The target is a DUF6922 domain-containing protein from Clostridia.

Target sequence: MKLEVKRVEKTLPEEFKVYFWDVELCDLNIEKHKRFIIERILNFGDHRALKWVLSNYDEATIKEVVQNSRNLTPKTARFWQYYFKLSEEEMRCFIKH

Starting minibinder: SRLAEEIRRRFRELAKERDPGKEVLDLVLSAGLSEKARRAVRRRYEESGFDEEFVELVPPSREERVSFYKPVLEDLLKVVEENQ

Every structure and binding verdict here is computed, not measured.

Problem: The first mutant takes R to Y at position 44, S to I at 48 and D to F at 75. R44 sits near the target's like-charged R78, S48 grazes that region, and D75 hydrogen-bonds to the target's Y82. Does it hold on more tightly?

Solution: Seemingly not; its predicted grip loosens, and no reliable pose emerges. Three polar residues become greasier together, so none can be singled out.

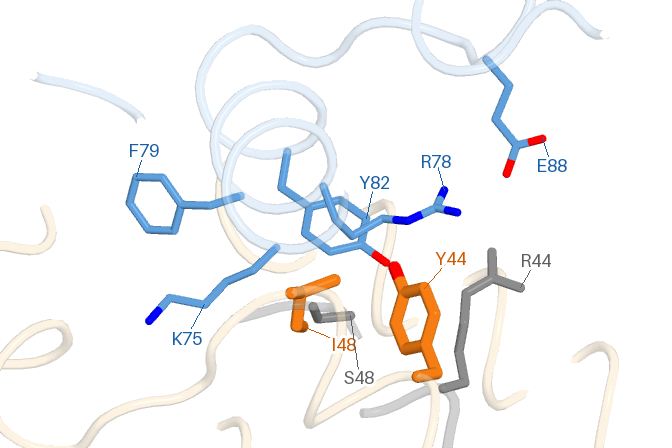
Edits at 44 and 48, overlaid on the earlier pose near target R78 and Y82, with old side chains gray, new ones orange and target residues blue. These views use one predicted model apiece and draw its polar contacts as dashes; a bond that most other predictions lack is treated as absent in the text.

Problem: Take D to W at position 75 alone, replacing the helix 5 residue bonded to the target's Y82. Keep, cut, or indifferent?

Solution: Cut; predicted binding worsens, again without a trustworthy pose. This spot probably prefers a small polar group to a bulky ring.

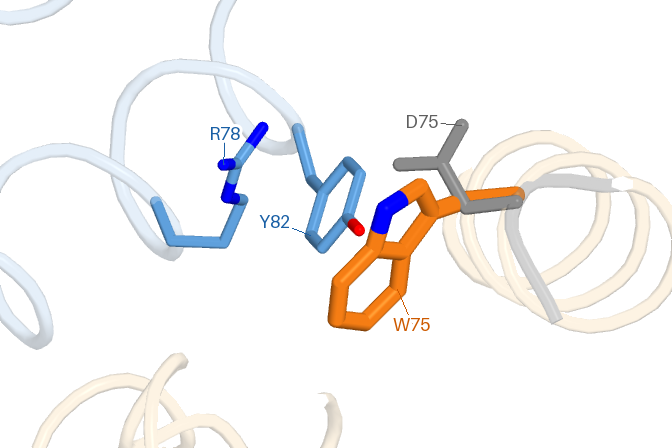
D to W at 75, overlaid on the earlier pose near target R78 and Y82.

Problem: Loop residue G49 only brushes the target's K75. Does G to I at position 49 hurt or help?

Solution: It helps predicted binding, and this mutant becomes the template, the base for further edits. I49 packs against the target's Y82, likely supplying nonpolar surface that glycine lacks.

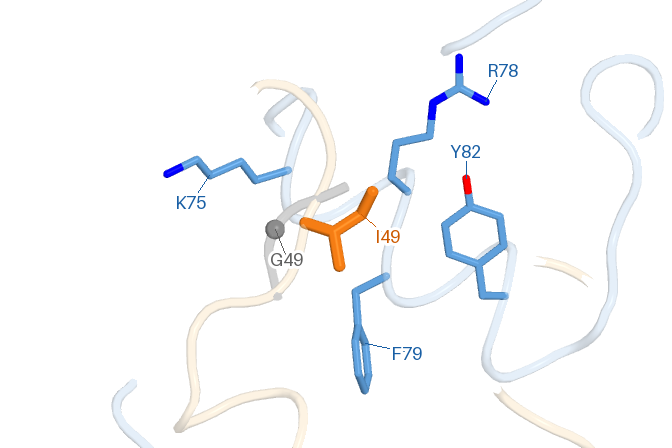
G to I at 49, with target K75 and Y82.

Problem: Next come R to E at position 12, P to V at 59 and P to R at 71. Only P71 touches the target, faintly, at Y82. What happens to the interaction?

Solution: It tightens greatly in the prediction, and all three edits join the template. On the target, V59 meets Y83, R71 lies against K85, and I49's backbone bonds to K75, while E12 stays clear. Removing a proline from helix 5 may help, but the credit cannot be divided.

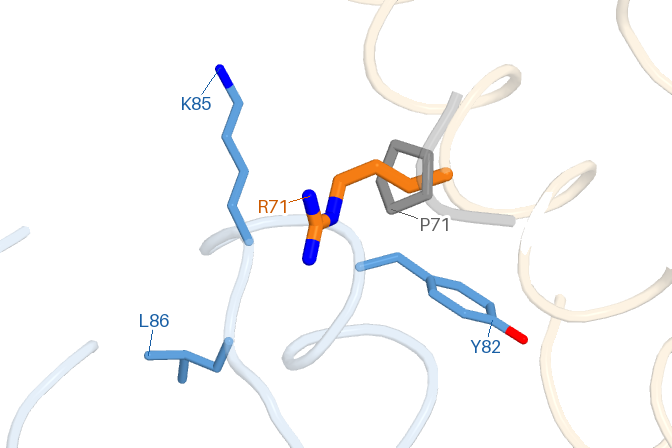
P to R at 71, with target Y82 and K85.

Problem: Try Y to W at position 45, F to H at 54 and P to S at 60. Only F54, in helix 4, has steady contacts, with the target's H47, L50 and F79. Stronger or weaker?

Solution: Weaker, by prediction. H54 keeps the target's L50 and F79 but loses H47; the other two still make no lasting contact. Histidine may be too polar for this patch.

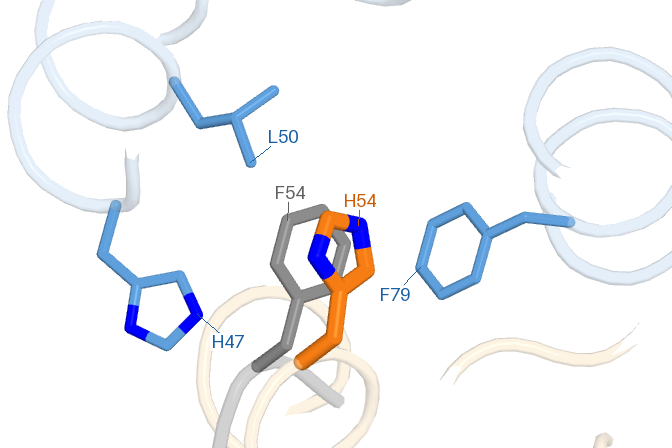
F to H at 54, with target H47, L50 and F79.

Problem: Consider R to I at position 44, E to S at 47 and F to V at 54. On the target, R44 neighbors R78, E47 skims P74, K75 and R78, and F54 covers H47, L50 and F79. Harmful or helpful?

Solution: Very harmful, the prediction says. V54 misses the target's L50, and binder residues 48 and 49 leave its Y82. Lost bulk at 54 may outweigh any relief from charge repulsion.

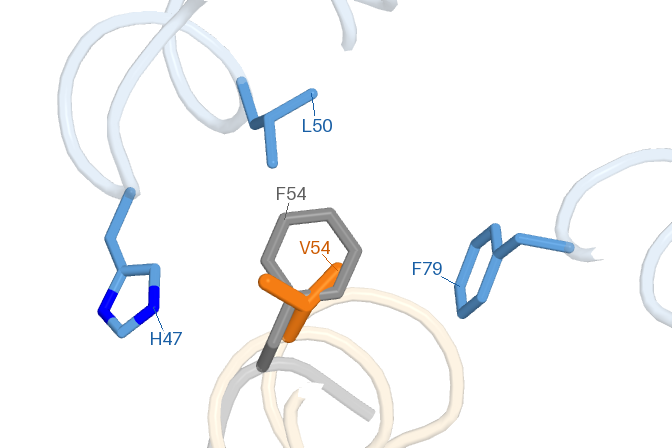
F to V at 54, with target H47, L50 and F79.

Problem: Now take R to Y at position 44, F to M at 54 and D to L at 75. The old residues adjoin the target's R78, L50 patch and Y82, respectively. Is the hold tighter?

Solution: Seemingly not; the predicted grip loosens sharply, leaving no dependable pose. Replacing D75 is a suspect, since a hydrophobic residue there has already done harm alone.

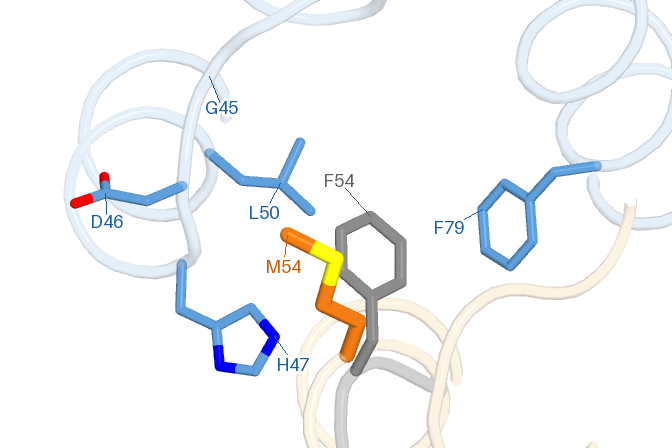
F to M at 54, with target H47, L50 and F79.

Problem: This mutant has F to Y at position 50, F to L at 54 and L to K at 57. On the target, loop residue F50 touches K75 and F79, F54 covers the L50 patch, and L57 meets H47 and K51. Keep, cut, or indifferent?

Solution: Cut; computed binding drops. L54 keeps its partners, but Y50 loses the target's F79 and K57 loses its K51, perhaps through repulsion between the lysines.

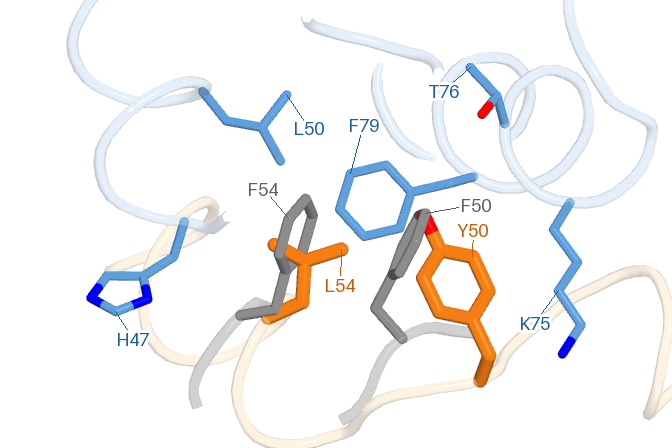
F to Y at 50 and F to L at 54, with target L50, K75 and F79.

Problem: Take F to G at position 50, F to M at 68 and R to K at 71. On the target, F50 rests on K75 and F79, F68 on F79, Y82 and Y83, and R71 on K85. Does this hurt or help?

Solution: It hurts predicted binding badly. M68 retains its partners and K71 moves to the target's Y82, but G50 has no steady contact. Losing two rings probably thins the packing around the target's F79.

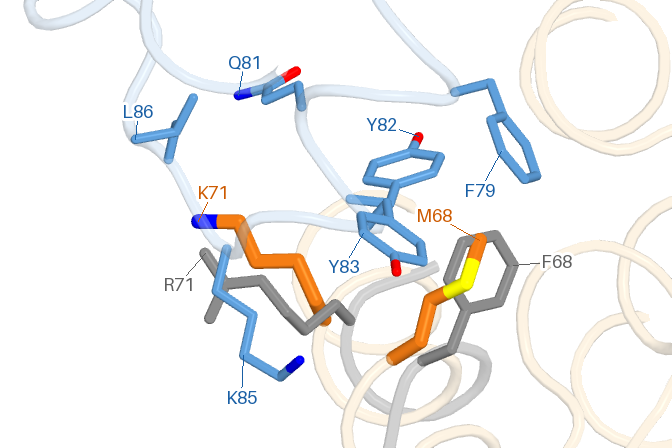
F to M at 68 and R to K at 71, with target F79, Y82 and K85.

Problem: The edits are I to A at position 49, L to F at 57 and K to E at 70. I49 engages the target's K75 and Y82, L57 its H47 and K51, and K70 nothing steadily. What happens to the interaction?

Solution: It is predicted to loosen. F57 keeps both partners and E70 stays clear, while A49 merely grazes the target's K75. Trimming position 49 may undo the earlier gain there.

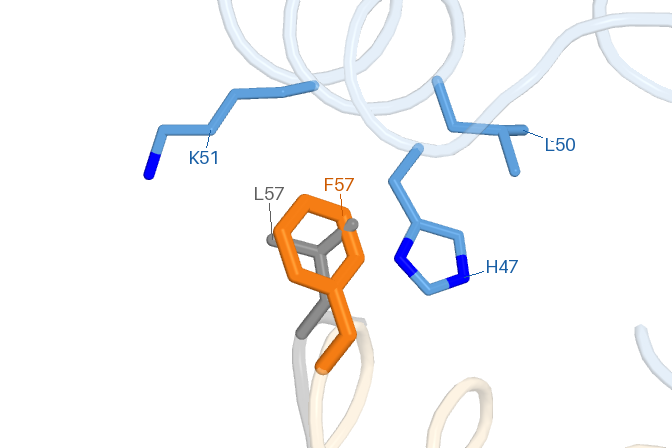
L to F at 57, with target H47 and K51.

Problem: What about F to G at position 50 alone, removing the ring against the target's K75 and F79? Stronger or weaker?

Solution: Weaker, as modelled. Both contacts vanish, along with I49's backbone bond, so the ring likely steadies the loop too. The drop is smaller than when 68 and 71 also changed, suggesting those edits added harm.

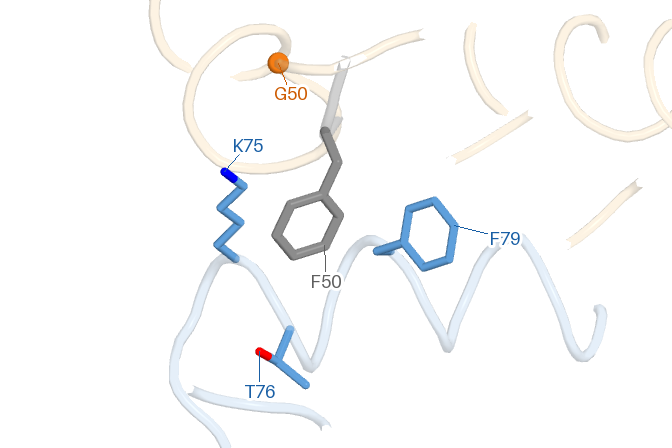
F to G at 50, with target K75 and F79.

Problem: Try S to D at position 48, I to G at 49 and R to A at 71. On the target, S48 touches R78 and Y82, I49 holds K75 and Y82, and R71 meets K85. Harmful or helpful?

Solution: Apparently very harmful, with no credible pose predicted. Giving up I49 plausibly contributes, though there are no contacts to confirm it.

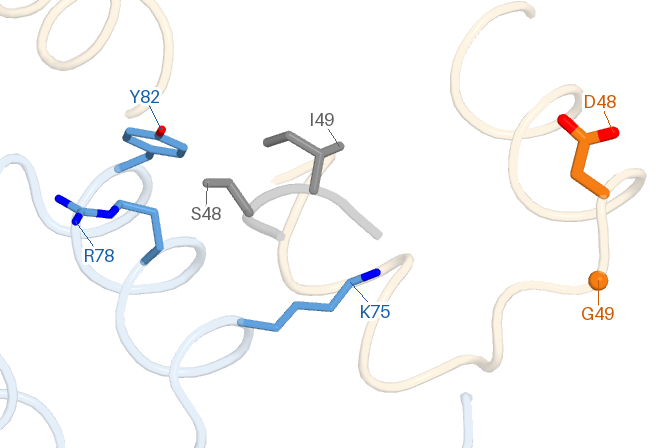
S to D at 48 and I to G at 49, overlaid on the earlier pose near target K75, R78 and Y82.

Problem: Here we have R to Q at position 44, E to Q at 47 and F to T at 50. R44 and E47 lie near the target's R78, and F50 against its K75 and F79. Is the hold tighter?

Solution: Seemingly not; the modelled grip is much looser. The glutamines only skim the target and T50 loses steady contact. Threonine is probably too small to replace the ring.

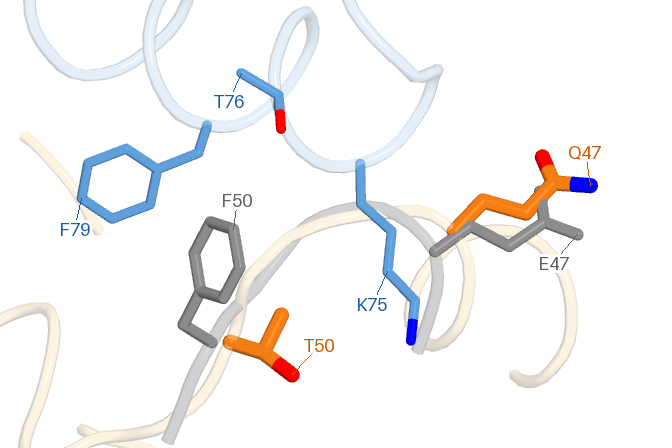
E to Q at 47 and F to T at 50, with target K75 and F79.

Problem: Take I to V at position 49, F to R at 50 and L to Y at 57. On the target, I49 contacts K75 and Y82, F50 contacts K75 and F79, and L57 contacts H47 and K51. Keep, cut, or indifferent?

Solution: Cut; predicted binding declines. R50 keeps the target's F79 and hydrogen-bonds to its T76, but V49 hardly makes contact and Y57 loses its K51. The new bond apparently cannot repay the lost packing.

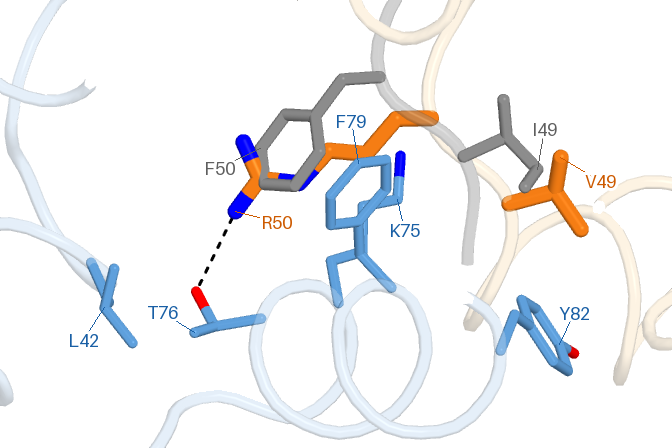
I to V at 49 and F to R at 50, with target T76, F79 and Y82.

Problem: Consider E to K at position 53, F to W at 54 and F to P at 68. E53 and F54 both touch the target's H47, F54 also its L50 and F79, and F68 its F79, Y82 and Y83. Does this hurt or help?

Solution: It greatly hurts computed binding. K53's backbone bonds to the target's H47 and W54 reaches its W80, but P68 loses all three partners. Proline may also distort helix 5.

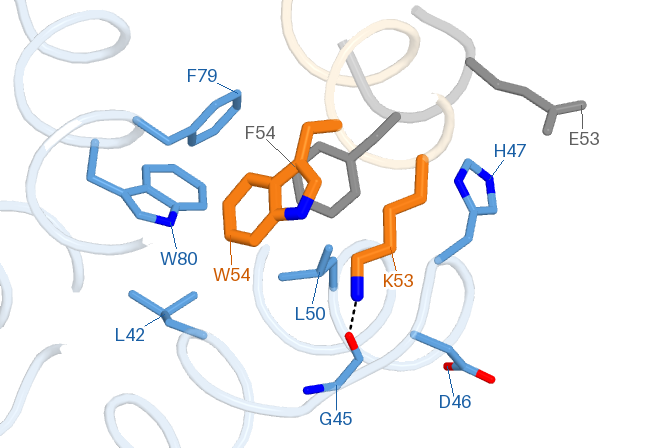
E to K at 53 and F to W at 54, with target H47, F79 and W80.

Problem: S48, in helix 3, sits against the target's R78 and Y82. What does S to L at position 48 do to the interaction?

Solution: It loosens it, according to the prediction. L48 keeps the target's R78, but both it and I49 lose Y82. Leucine likely crowds this spot, and a new salt bridge from E64 to the target's K85 does not compensate.

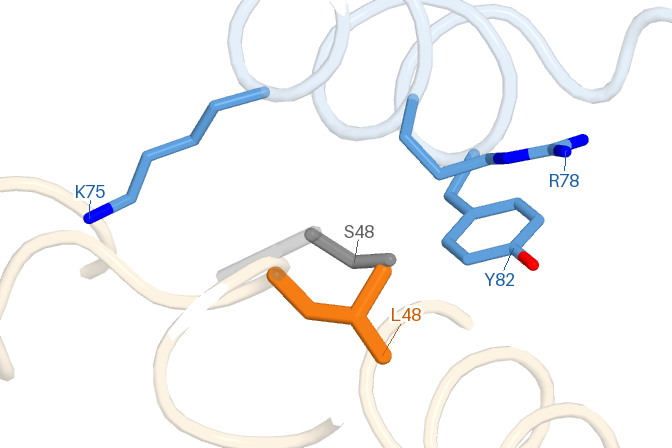
S to L at 48, with target R78 and Y82.

Problem: Take V to F at position 58, F to H at 68 and R to A at 71. On the target, V58 touches L50, F79, W80 and Y83, F68 touches F79, Y82 and Y83, and R71 touches K85. Stronger or weaker?

Solution: Stronger, by prediction, and this becomes the template. F58 spans the target's H47, L50, K51, L54 and F79. H68 keeps the target's F79 and Y82, A71 meets its Y82, and D75 forms a salt bridge with its R78, though I49 loses its contacts. The larger residue at 58 may fill the hydrophobic patch better, but no mutant tests it alone.

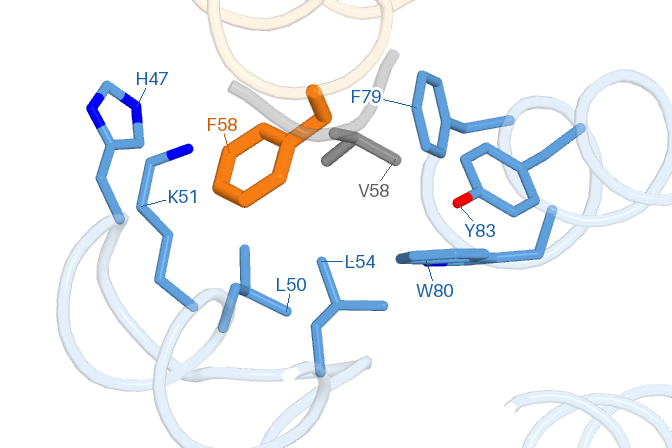
V to F at 58, with target L50, L54 and F79.

Problem: Try R to L at position 44, L to K at 57 and F to R at 58. R44 neighbors the target's R78, L57 meets its H47 and K51, and F58 fills the patch around its L50. Harmful or helpful?

Solution: Very harmful, as computed, and the pose shifts. K57 and R58 bond to the target's backbone at F44 and N43, respectively, while L44 makes little contact. The new charges probably suit the greasy patch poorly.

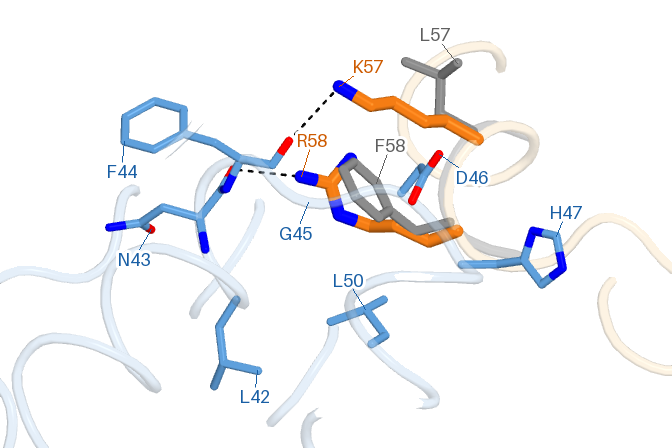
L to K at 57 and F to R at 58, with the old binder overlaid on the new pose near target N43, F44 and L50.

The best design carries E12, I49, F58, V59, H68 and A71. It is predicted to bind far better than the start, with a confidently modelled interface.

Final sequence: SRLAEEIRRRFEELAKERDPGKEVLDLVLSAGLSEKARRAVRRRYEESIFDEEFVELFVPSREERVSHYKAVLEDLLKVVEENQ

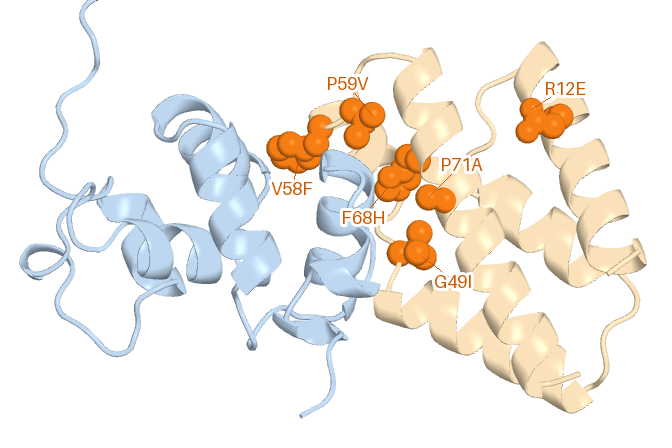
The final complex, with the target pale blue, the binder pale orange and side chains changed from the start as orange spheres.

The predictions favor hydrophobic cover over the target's L50 and F79, supplied by phenylalanines at binder positions 50, 54 and 58, with L57 and V59 alongside. The target's Y82 is met by H68, A71 and V72. At the edges, they favor a small residue at 48 and an aspartate at 75, which pairs with the target's R78 as E64 does with its K85. Isoleucine beats glycine at 49, although its contacts do not persist. They disfavor shrinking 50 and putting bulky hydrophobic residues at 48 or 75. Less certainly, because these edits came in groups, they also disfavor replacing F54, adding positive charge at 57 or 58, and placing proline in helix 5.